# Design review: an antibody Fv against an Enterobacterales DUF551 domain-containing protein

Target sequence: MEWIKCSERMPEDRSGVLLWDADLEEVISGHYSHKTQLFYHHGHLIENEITHWCMPPQPEFFKLVVASN

Starting Fv: VH: EVQLVQSGAEVKKPGASVKVSCKASGYTFTSSWIHWVRQAPGQGLEWIGGIYTYKGKTKYRRKFQGRVTMTADTSTSTVYMELSSLRSEDTAVYYCTRKYDSEPGAAFKYWGQGTLVTVSS VL: DVQVTQSPSSLSASVGDRVTITCRSSQSVQGSLGNNFLSWYLHKPGKAPQLLIYGASFRASGVPDRFSGSGSGTDFTLTISSLQPEDFATYYCLQTYSLPFTFGQGTKVEIK

This is the structural model for those sequences.
Amino acid sequence: MEWIKCSERMPEDRSGVLLWDADLEEVISGHYSHKTQLFYHHGHLIENEITHWCMPPQPEFFKLVVASN
Amino acid sequence: EVQLVQSGAEVKKPGASVKVSCKASGYTFTSSWIHWVRQAPGQGLEWIGGIYTYKGKTKYRRKFQGRVTMTADTSTSTVYMELSSLRSEDTAVYYCTRKYDSEPGAAFKYWGQGTLVTVSS
Amino acid sequence: DVQVTQSPSSLSASVGDRVTITCRSSQSVQGSLGNNFLSWYLHKPGKAPQLLIYGASFRASGVPDRFSGSGSGTDFTLTISSLQPEDFATYYCLQTYSLPFTFGQGTKVEIK
Repeated sequence: MEWIKCSERMPEDRSGVLLWDADLEEVISGHYSHKTQLFYHHGHLIENEITHWCMPPQPEFFKLVVASN
Repeated sequence: EVQLVQSGAEVKKPGASVKVSCKASGYTFTSSWIHWVRQAPGQGLEWIGGIYTYKGKTKYRRKFQGRVTMTADTSTSTVYMELSSLRSEDTAVYYCTRKYDSEPGAAFKYWGQGTLVTVSS
Repeated sequence: DVQVTQSPSSLSASVGDRVTITCRSSQSVQGSLGNNFLSWYLHKPGKAPQLLIYGASFRASGVPDRFSGSGSGTDFTLTISSLQPEDFATYYCLQTYSLPFTFGQGTKVEIK
């Protein structure tokens, strides 16, 4: 997982991503709209400066170790 | 429905401070921006700055930096704008405003009714 | 800072006239995917500003069809196709592409 600079490449349209909120120095979830060129969280506009994004890591399922050597 | 209700008119002397309130309702107040815009008599609209209601992050227009302070009280869903060292040119109607929150855009859809601040000797 | 200049500063018109107001920004306010961060407002004394047009060309909810916006990049136009008595007001464009947000100086539309 690697953070991508918004200055280099934006996320795919409406893809769920993690966002770096540079104003708060926090990670938040959201998406980027290609139609509006704005970021949203749960359908609400994000006005904070978003400088980086990444694809969220998928949770790993618990695996039964018994099946391995 | 989104509503922004401001405090009443103020009359102040030069050198004093004024604190205008903006009470929000009809949406989730936390984690949202409120902006302030003013209009002096015979002048156009002027953006002053804004505040994000989480952690109180502020952004001010440079000419107001050092004289303006914006704060938020999440328990009352109220934002305050305080302007200090008042001069006669600060006489204006002050508006709080909020951008359109969902698609399609970043335009100021929601406005308070305005607060007249008069600075006179 | 992005400067935004409106033209004309004022105009006189009669009910039923077609009115055109222009707005020019000192830098492009268009994003890389074509959306324009330019909006238009109507303002009457004693009232809050009212959003008319956002994204250069989209009418806000409840705004009559006689209002339309056009343009991209640096040059924008608000058109009122048939002026009504309630349209006598001052009109402002606003760029929200970059901080500080900046309004045009306004265009006062007066009854002839």

The site on the target combines strand residues E26, H31, Q37, L38 and Y40 with loop residues D23, L24, H34 to T36, G43 to L45 and E47 to E49. Numbering runs sequentially along each chain and follows no antibody scheme. All structures and binding changes here are computational predictions, not experimental observations.

## Heavy-chain CDR-H3 and CDR-H2

Round 1 makes heavy-chain K99N in CDR-H3. The starting Fv, the current lead, has no reliable pose, so the lysine's partners are unknown. Were the binder to take on this substitution, the predicted result would be weaker binding. The variant also lacks a pose, so contacts cannot explain the cost, and K99 stays.

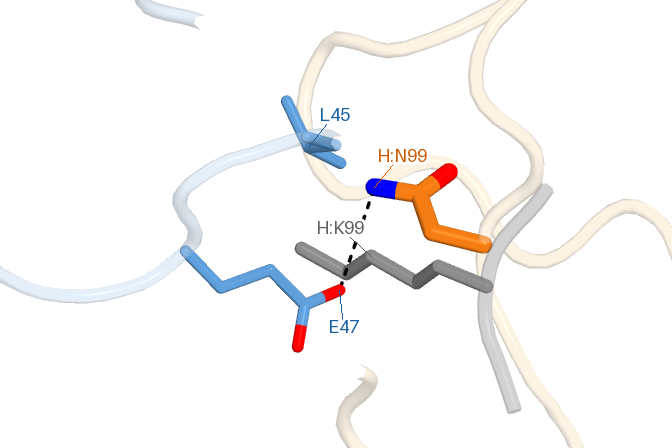
Heavy-chain K99N beside target L45 and E47, with the old side chain gray, the new one orange and target residues blue. Only one of the repeated predictions is pictured each time, with dashes for its possible hydrogen bonds; some don't hold up in repeat predictions, and the text doesn't count them.

Round 2 reverses a CDR-H3 charge with heavy-chain E103R, again with no contacts to go on. When it is introduced into the current lead, modelled binding is weakened. No dependable pose emerges to show why, and E103 remains.

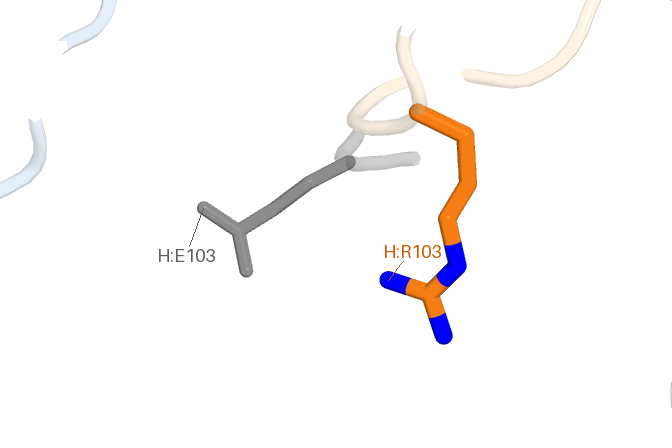
Heavy-chain E103R, with the old binder laid onto the new pose and no target residue close enough to draw.

Round 3, heavy-chain K57V/D101H, replaces a charged residue in each of CDR-H2 and CDR-H3, neither with known partners. One would expect this variant to bind more weakly than the current lead. Its placement is uncertain and the two effects cannot be separated, so both substitutions are dropped.

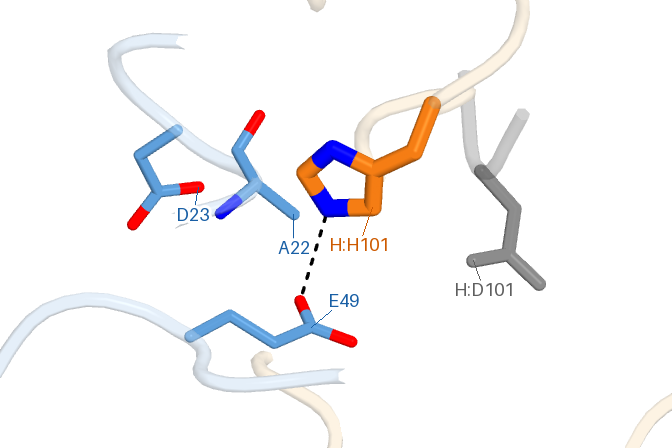
Heavy-chain D101H with target A22, D23 and E49, the old binder laid onto the new pose.

## Light-chain CDR-L1

Round 4, light-chain L33R, exchanges a leucine of undetermined contacts for a long, charged side chain. The computed outcome is poorer engagement of the target. There is still no trustworthy pose to interpret, and the starting Fv remains the current lead.

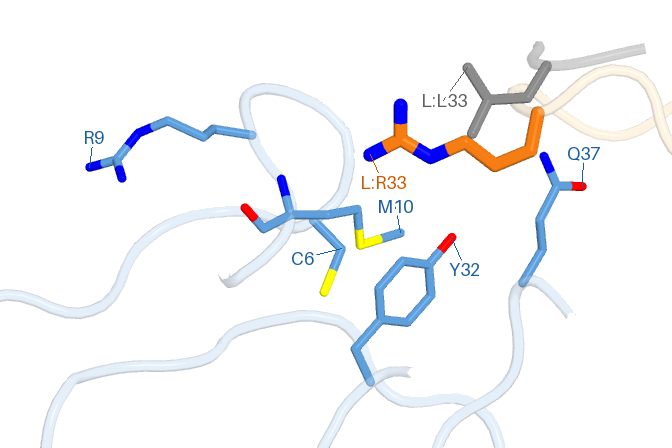
Light-chain L33R with target C6, R9, M10, Y32 and Q37, the old binder laid onto the new pose.

## Across the heavy-chain loops

Round 5 makes heavy-chain W33Y/S102Y, in CDR-H1 and CDR-H3, where neither old residue has assignable contacts. Modelling suggests that the binder gains affinity, and it now adopts a well-defined pose. Y33 lies against target E47 and N48 and hydrogen-bonds to N48. Y102 rests on target H31, Y40 and G43 and hydrogen-bonds to H31. Tyrosine plausibly suits both spots by pairing a flat ring with a hydroxyl, though neither substitution can be credited alone. Both enter the current lead.

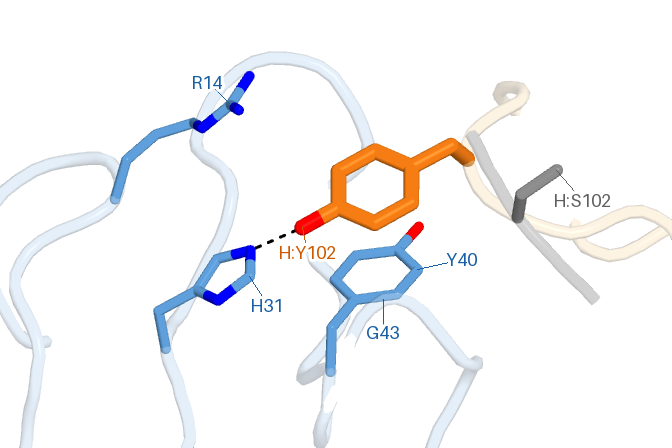
Heavy-chain S102Y with target R14, H31, Y40 and G43.

Round 6 is heavy-chain Y52L/Y102M. Y52, in CDR-H2, leans on target L24, while Y102 covers target H31, Y40 and G43. With this pair, the binder is expected to bind far less tightly. The pose becomes uncertain, suggesting that a hydrophobic side chain cannot replace at least one of these rings. Both tyrosines stay.

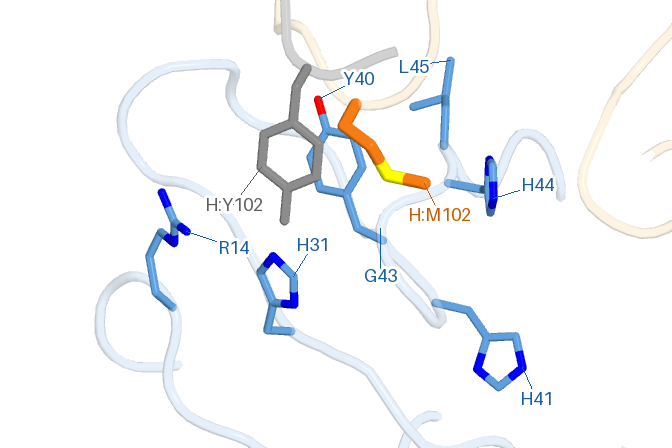
Heavy-chain Y102M laid onto the earlier pose, among target residues including H31, Y40 and G43.

Round 7, heavy-chain R98N, changes a residue at the base of CDR-H3 that only grazes target H44. Were the binder to adopt it, the predicted result would be a large loss of binding. The variant has no settled pose. So slight a contact does not explain this; the arginine may support the loop's shape, and it is retained.

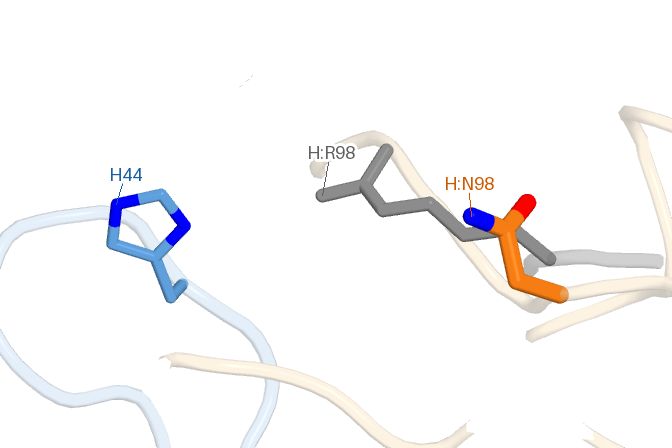
Heavy-chain R98N with target H44.

Round 8 makes heavy-chain S32H in CDR-H1, where the serine has no consistent target contact. When it is introduced into the current lead, predicted binding improves. H32 sits against target H44, while neighbouring heavy-chain S31 loses its hydrogen bond to that residue. The larger ring's packing appears to outweigh the lost bond, and H32 is carried forward.

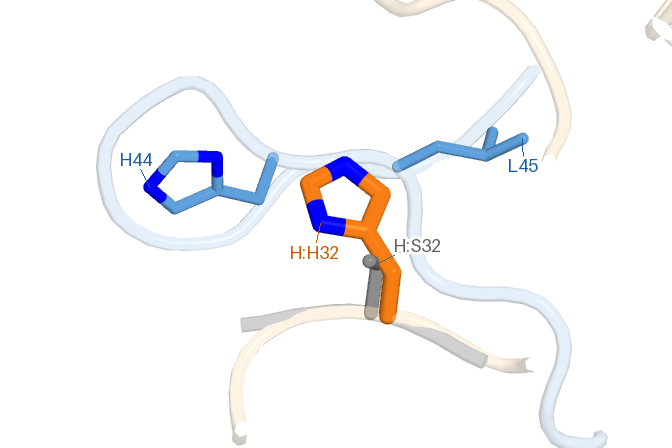
Heavy-chain S32H with target H44 and L45.

## The middle of CDR-H3

Round 9 is heavy-chain E103T. The glutamate makes only glancing contact with target K35, T36, L38 and Y40. One would expect the variant to bind much more weakly than the current lead, and it cannot be placed reliably. Since arginine also fares poorly here, the negative charge may matter, perhaps through attraction to target K35 or an effect on loop shape. E103 stays.

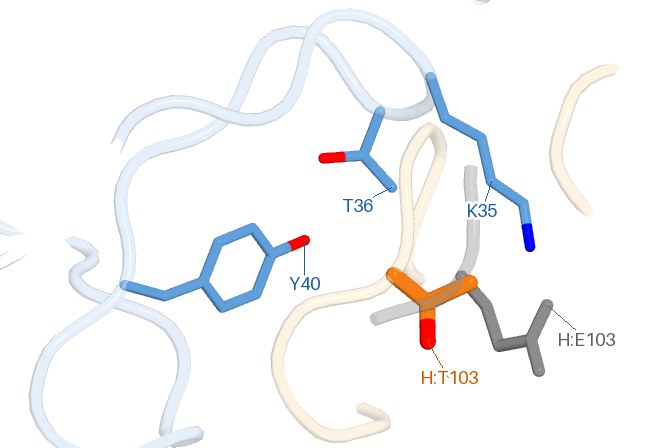
Heavy-chain E103T laid onto the earlier pose, with target K35, T36 and Y40.

Round 10, heavy-chain Y100N, replaces a ring that just brushes target L45. The computed outcome for engagement is an improvement. Asparagine touches L45 just as lightly, but heavy-chain Y102 gains a backbone hydrogen bond to target Y40, and heavy-chain P104 now meets target T36. The benefit is probably indirect, with the smaller residue letting the loop settle. N100 joins the current lead.

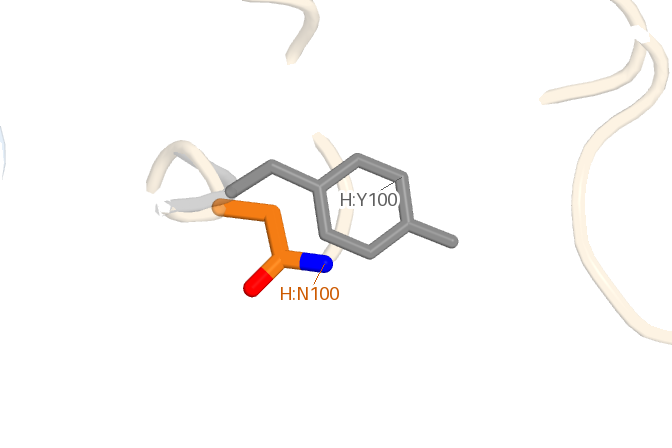
Heavy-chain Y100N, with no target residue near enough to draw.

## CDR-H2, CDR-L1 and the base of CDR-H3

Round 11 combines heavy-chain K55L with light-chain F37L. K55 lies along target L24 and forms a salt bridge with target E26, while F37 contacts target L38. Modelling suggests that the binder loses much of its affinity, along with a defined pose. The missing charge, the missing ring or both could be responsible, and neither substitution is kept.

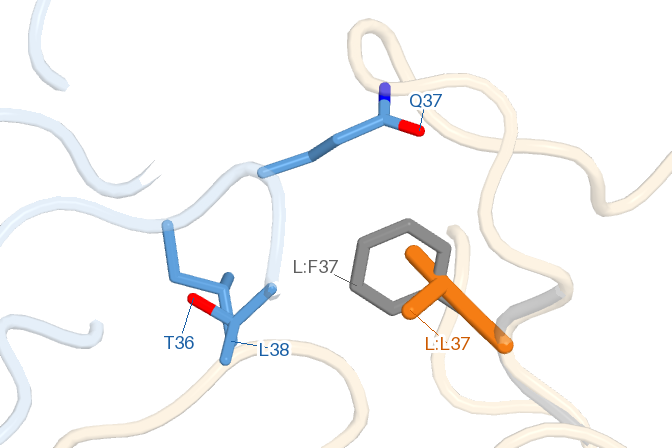
Light-chain F37L laid onto the earlier pose, with target T36, Q37 and L38.

Round 12 makes heavy-chain K99D. In the current lead, this lysine runs against target L45 and E47 and forms a salt bridge with E47. With aspartate, the binder is expected to bind far less tightly. No reliable pose remains, probably because a short acid loses the salt bridge and repels E47. The predicted loss with neutral asparagine in round 1 also fits a need for lysine, which stays.

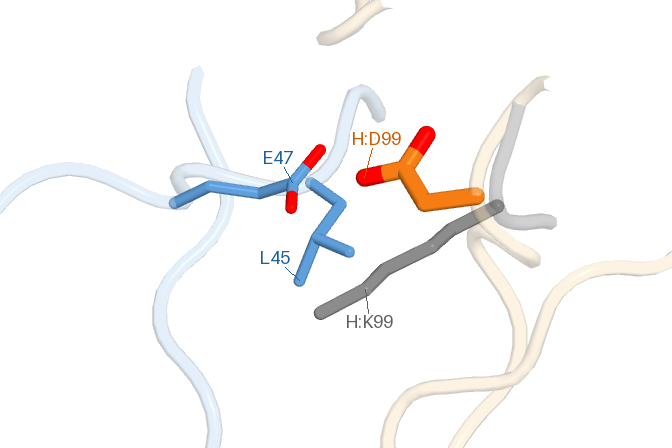
Heavy-chain K99D laid onto the earlier pose, with target L45 and E47.

## Around target Q37 and Y40

Round 13 is heavy-chain Y102D. The tyrosine covers target H31, Y40 and G43, with a hydrogen bond to H31 and a backbone hydrogen bond to Y40. Were the binder to take on aspartate, predicted binding would fall sharply. D102 holds no lasting target contact, and heavy-chain H35 loses its packing against target E47. A short acid seems unable to cover this aromatic patch, so Y102 remains.

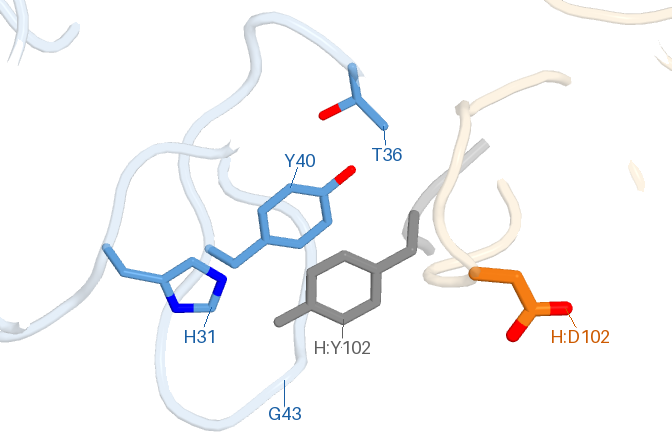
Heavy-chain Y102D with target H31, T36, Y40 and G43.

Round 14 pairs heavy-chain Y54L in CDR-H2 with light-chain G31K in CDR-L1. Y54 skims target L24 and E26, and G31 scarcely reaches target Q37. When both enter the current lead, modelled binding improves. L54 makes no consistent contact, whereas K31 lies against Q37 and hydrogen-bonds to its backbone. Light-chain S32 and N35 also gain hydrogen bonds to Q37, while heavy-chain P104 loses its packing against target K35. The Q37 network is a plausible source of the gain, but neither substitution is tested alone. Both are kept.

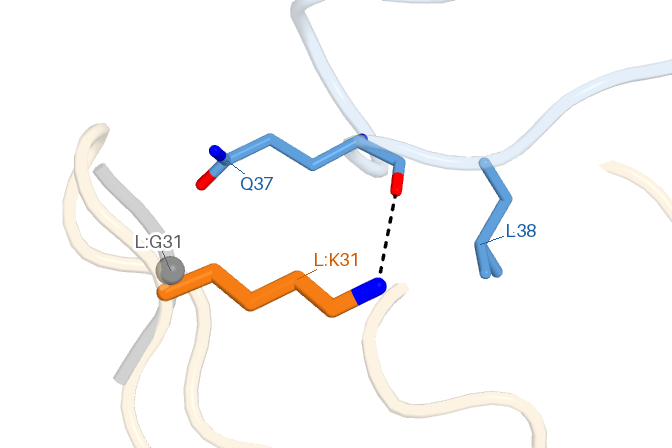
Light-chain G31K with target Q37 and L38.

Round 15, heavy-chain Y102E, again replaces the tyrosine that engages target H31, Y40 and G43. One would expect this variant to bind more weakly than the current lead. Glutamate keeps packing against Y40 but loses the other contacts, including both hydrogen bonds. Its extra length over aspartate may preserve some contact without standing in for the ring. Y102 stays.

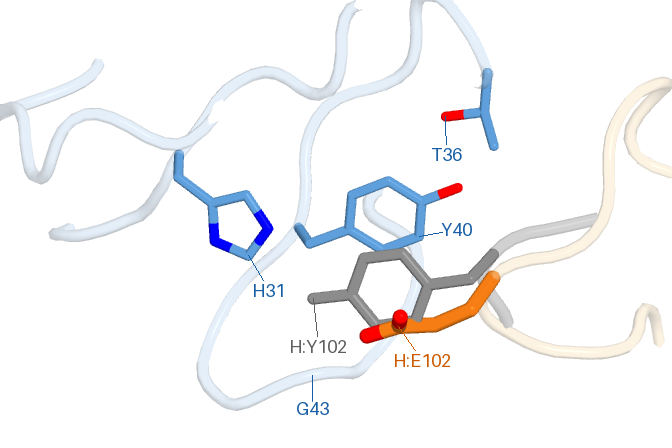
Heavy-chain Y102E with target H31, T36, Y40 and G43.

## The whole interface

The best-ranked variant is that of round 14, carrying heavy-chain S32H/W33Y/Y54L/Y100N/S102Y and light-chain G31K. It is predicted to bind far better than the starting Fv, through a confidently modelled interface.

Its sequence: VH: EVQLVQSGAEVKKPGASVKVSCKASGYTFTSHYIHWVRQAPGQGLEWIGGIYTLKGKTKYRRKFQGRVTMTADTSTSTVYMELSSLRSEDTAVYYCTRKNDYEPGAAFKYWGQGTLVTVSS VL: DVQVTQSPSSLSASVGDRVTITCRSSQSVQKSLGNNFLSWYLHKPGKAPQLLIYGASFRASGVPDRFSGSGSGTDFTLTISSLQPEDFATYYCLQTYSLPFTFGQGTKVEIK

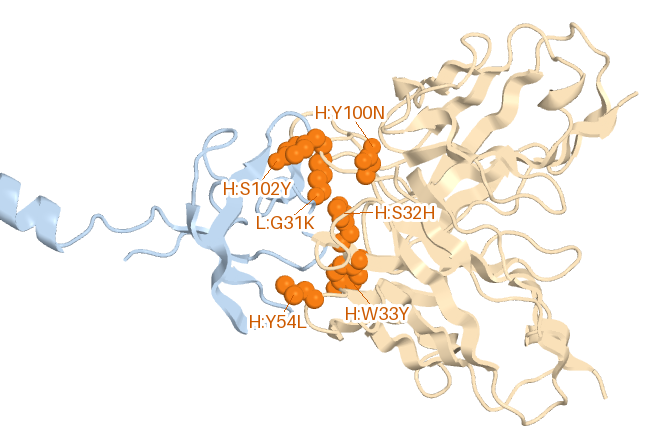
The whole complex, with the target pale blue, the binder pale orange and side chains that differ from the start as orange spheres.

The predictions favor rings that can also hydrogen-bond: tyrosine at heavy-chain 102 against target H31, Y40 and G43, and histidine at heavy-chain 32 packed against target H44. Tyrosine at heavy-chain 33 fits target E47 and N48, though it is tested only in a pair.

They also favor lysines opposite the target's acids, most clearly heavy-chain K99 at E47. Heavy-chain K55 and K59 form modelled salt bridges with target E26 and D23, respectively. Target Q37 takes hydrogen bonds from polar light-chain K31, S32 and N35, while target L24 and L38 meet the aromatic rings of heavy-chain Y52 and light-chain F37.

Within the heavy chain, the predictions argue against acids at 99 or 102 and prefer asparagine to tyrosine at 100. They also favor keeping R98 and E103: both hardly touch the target, yet replacing either can carry a large predicted cost.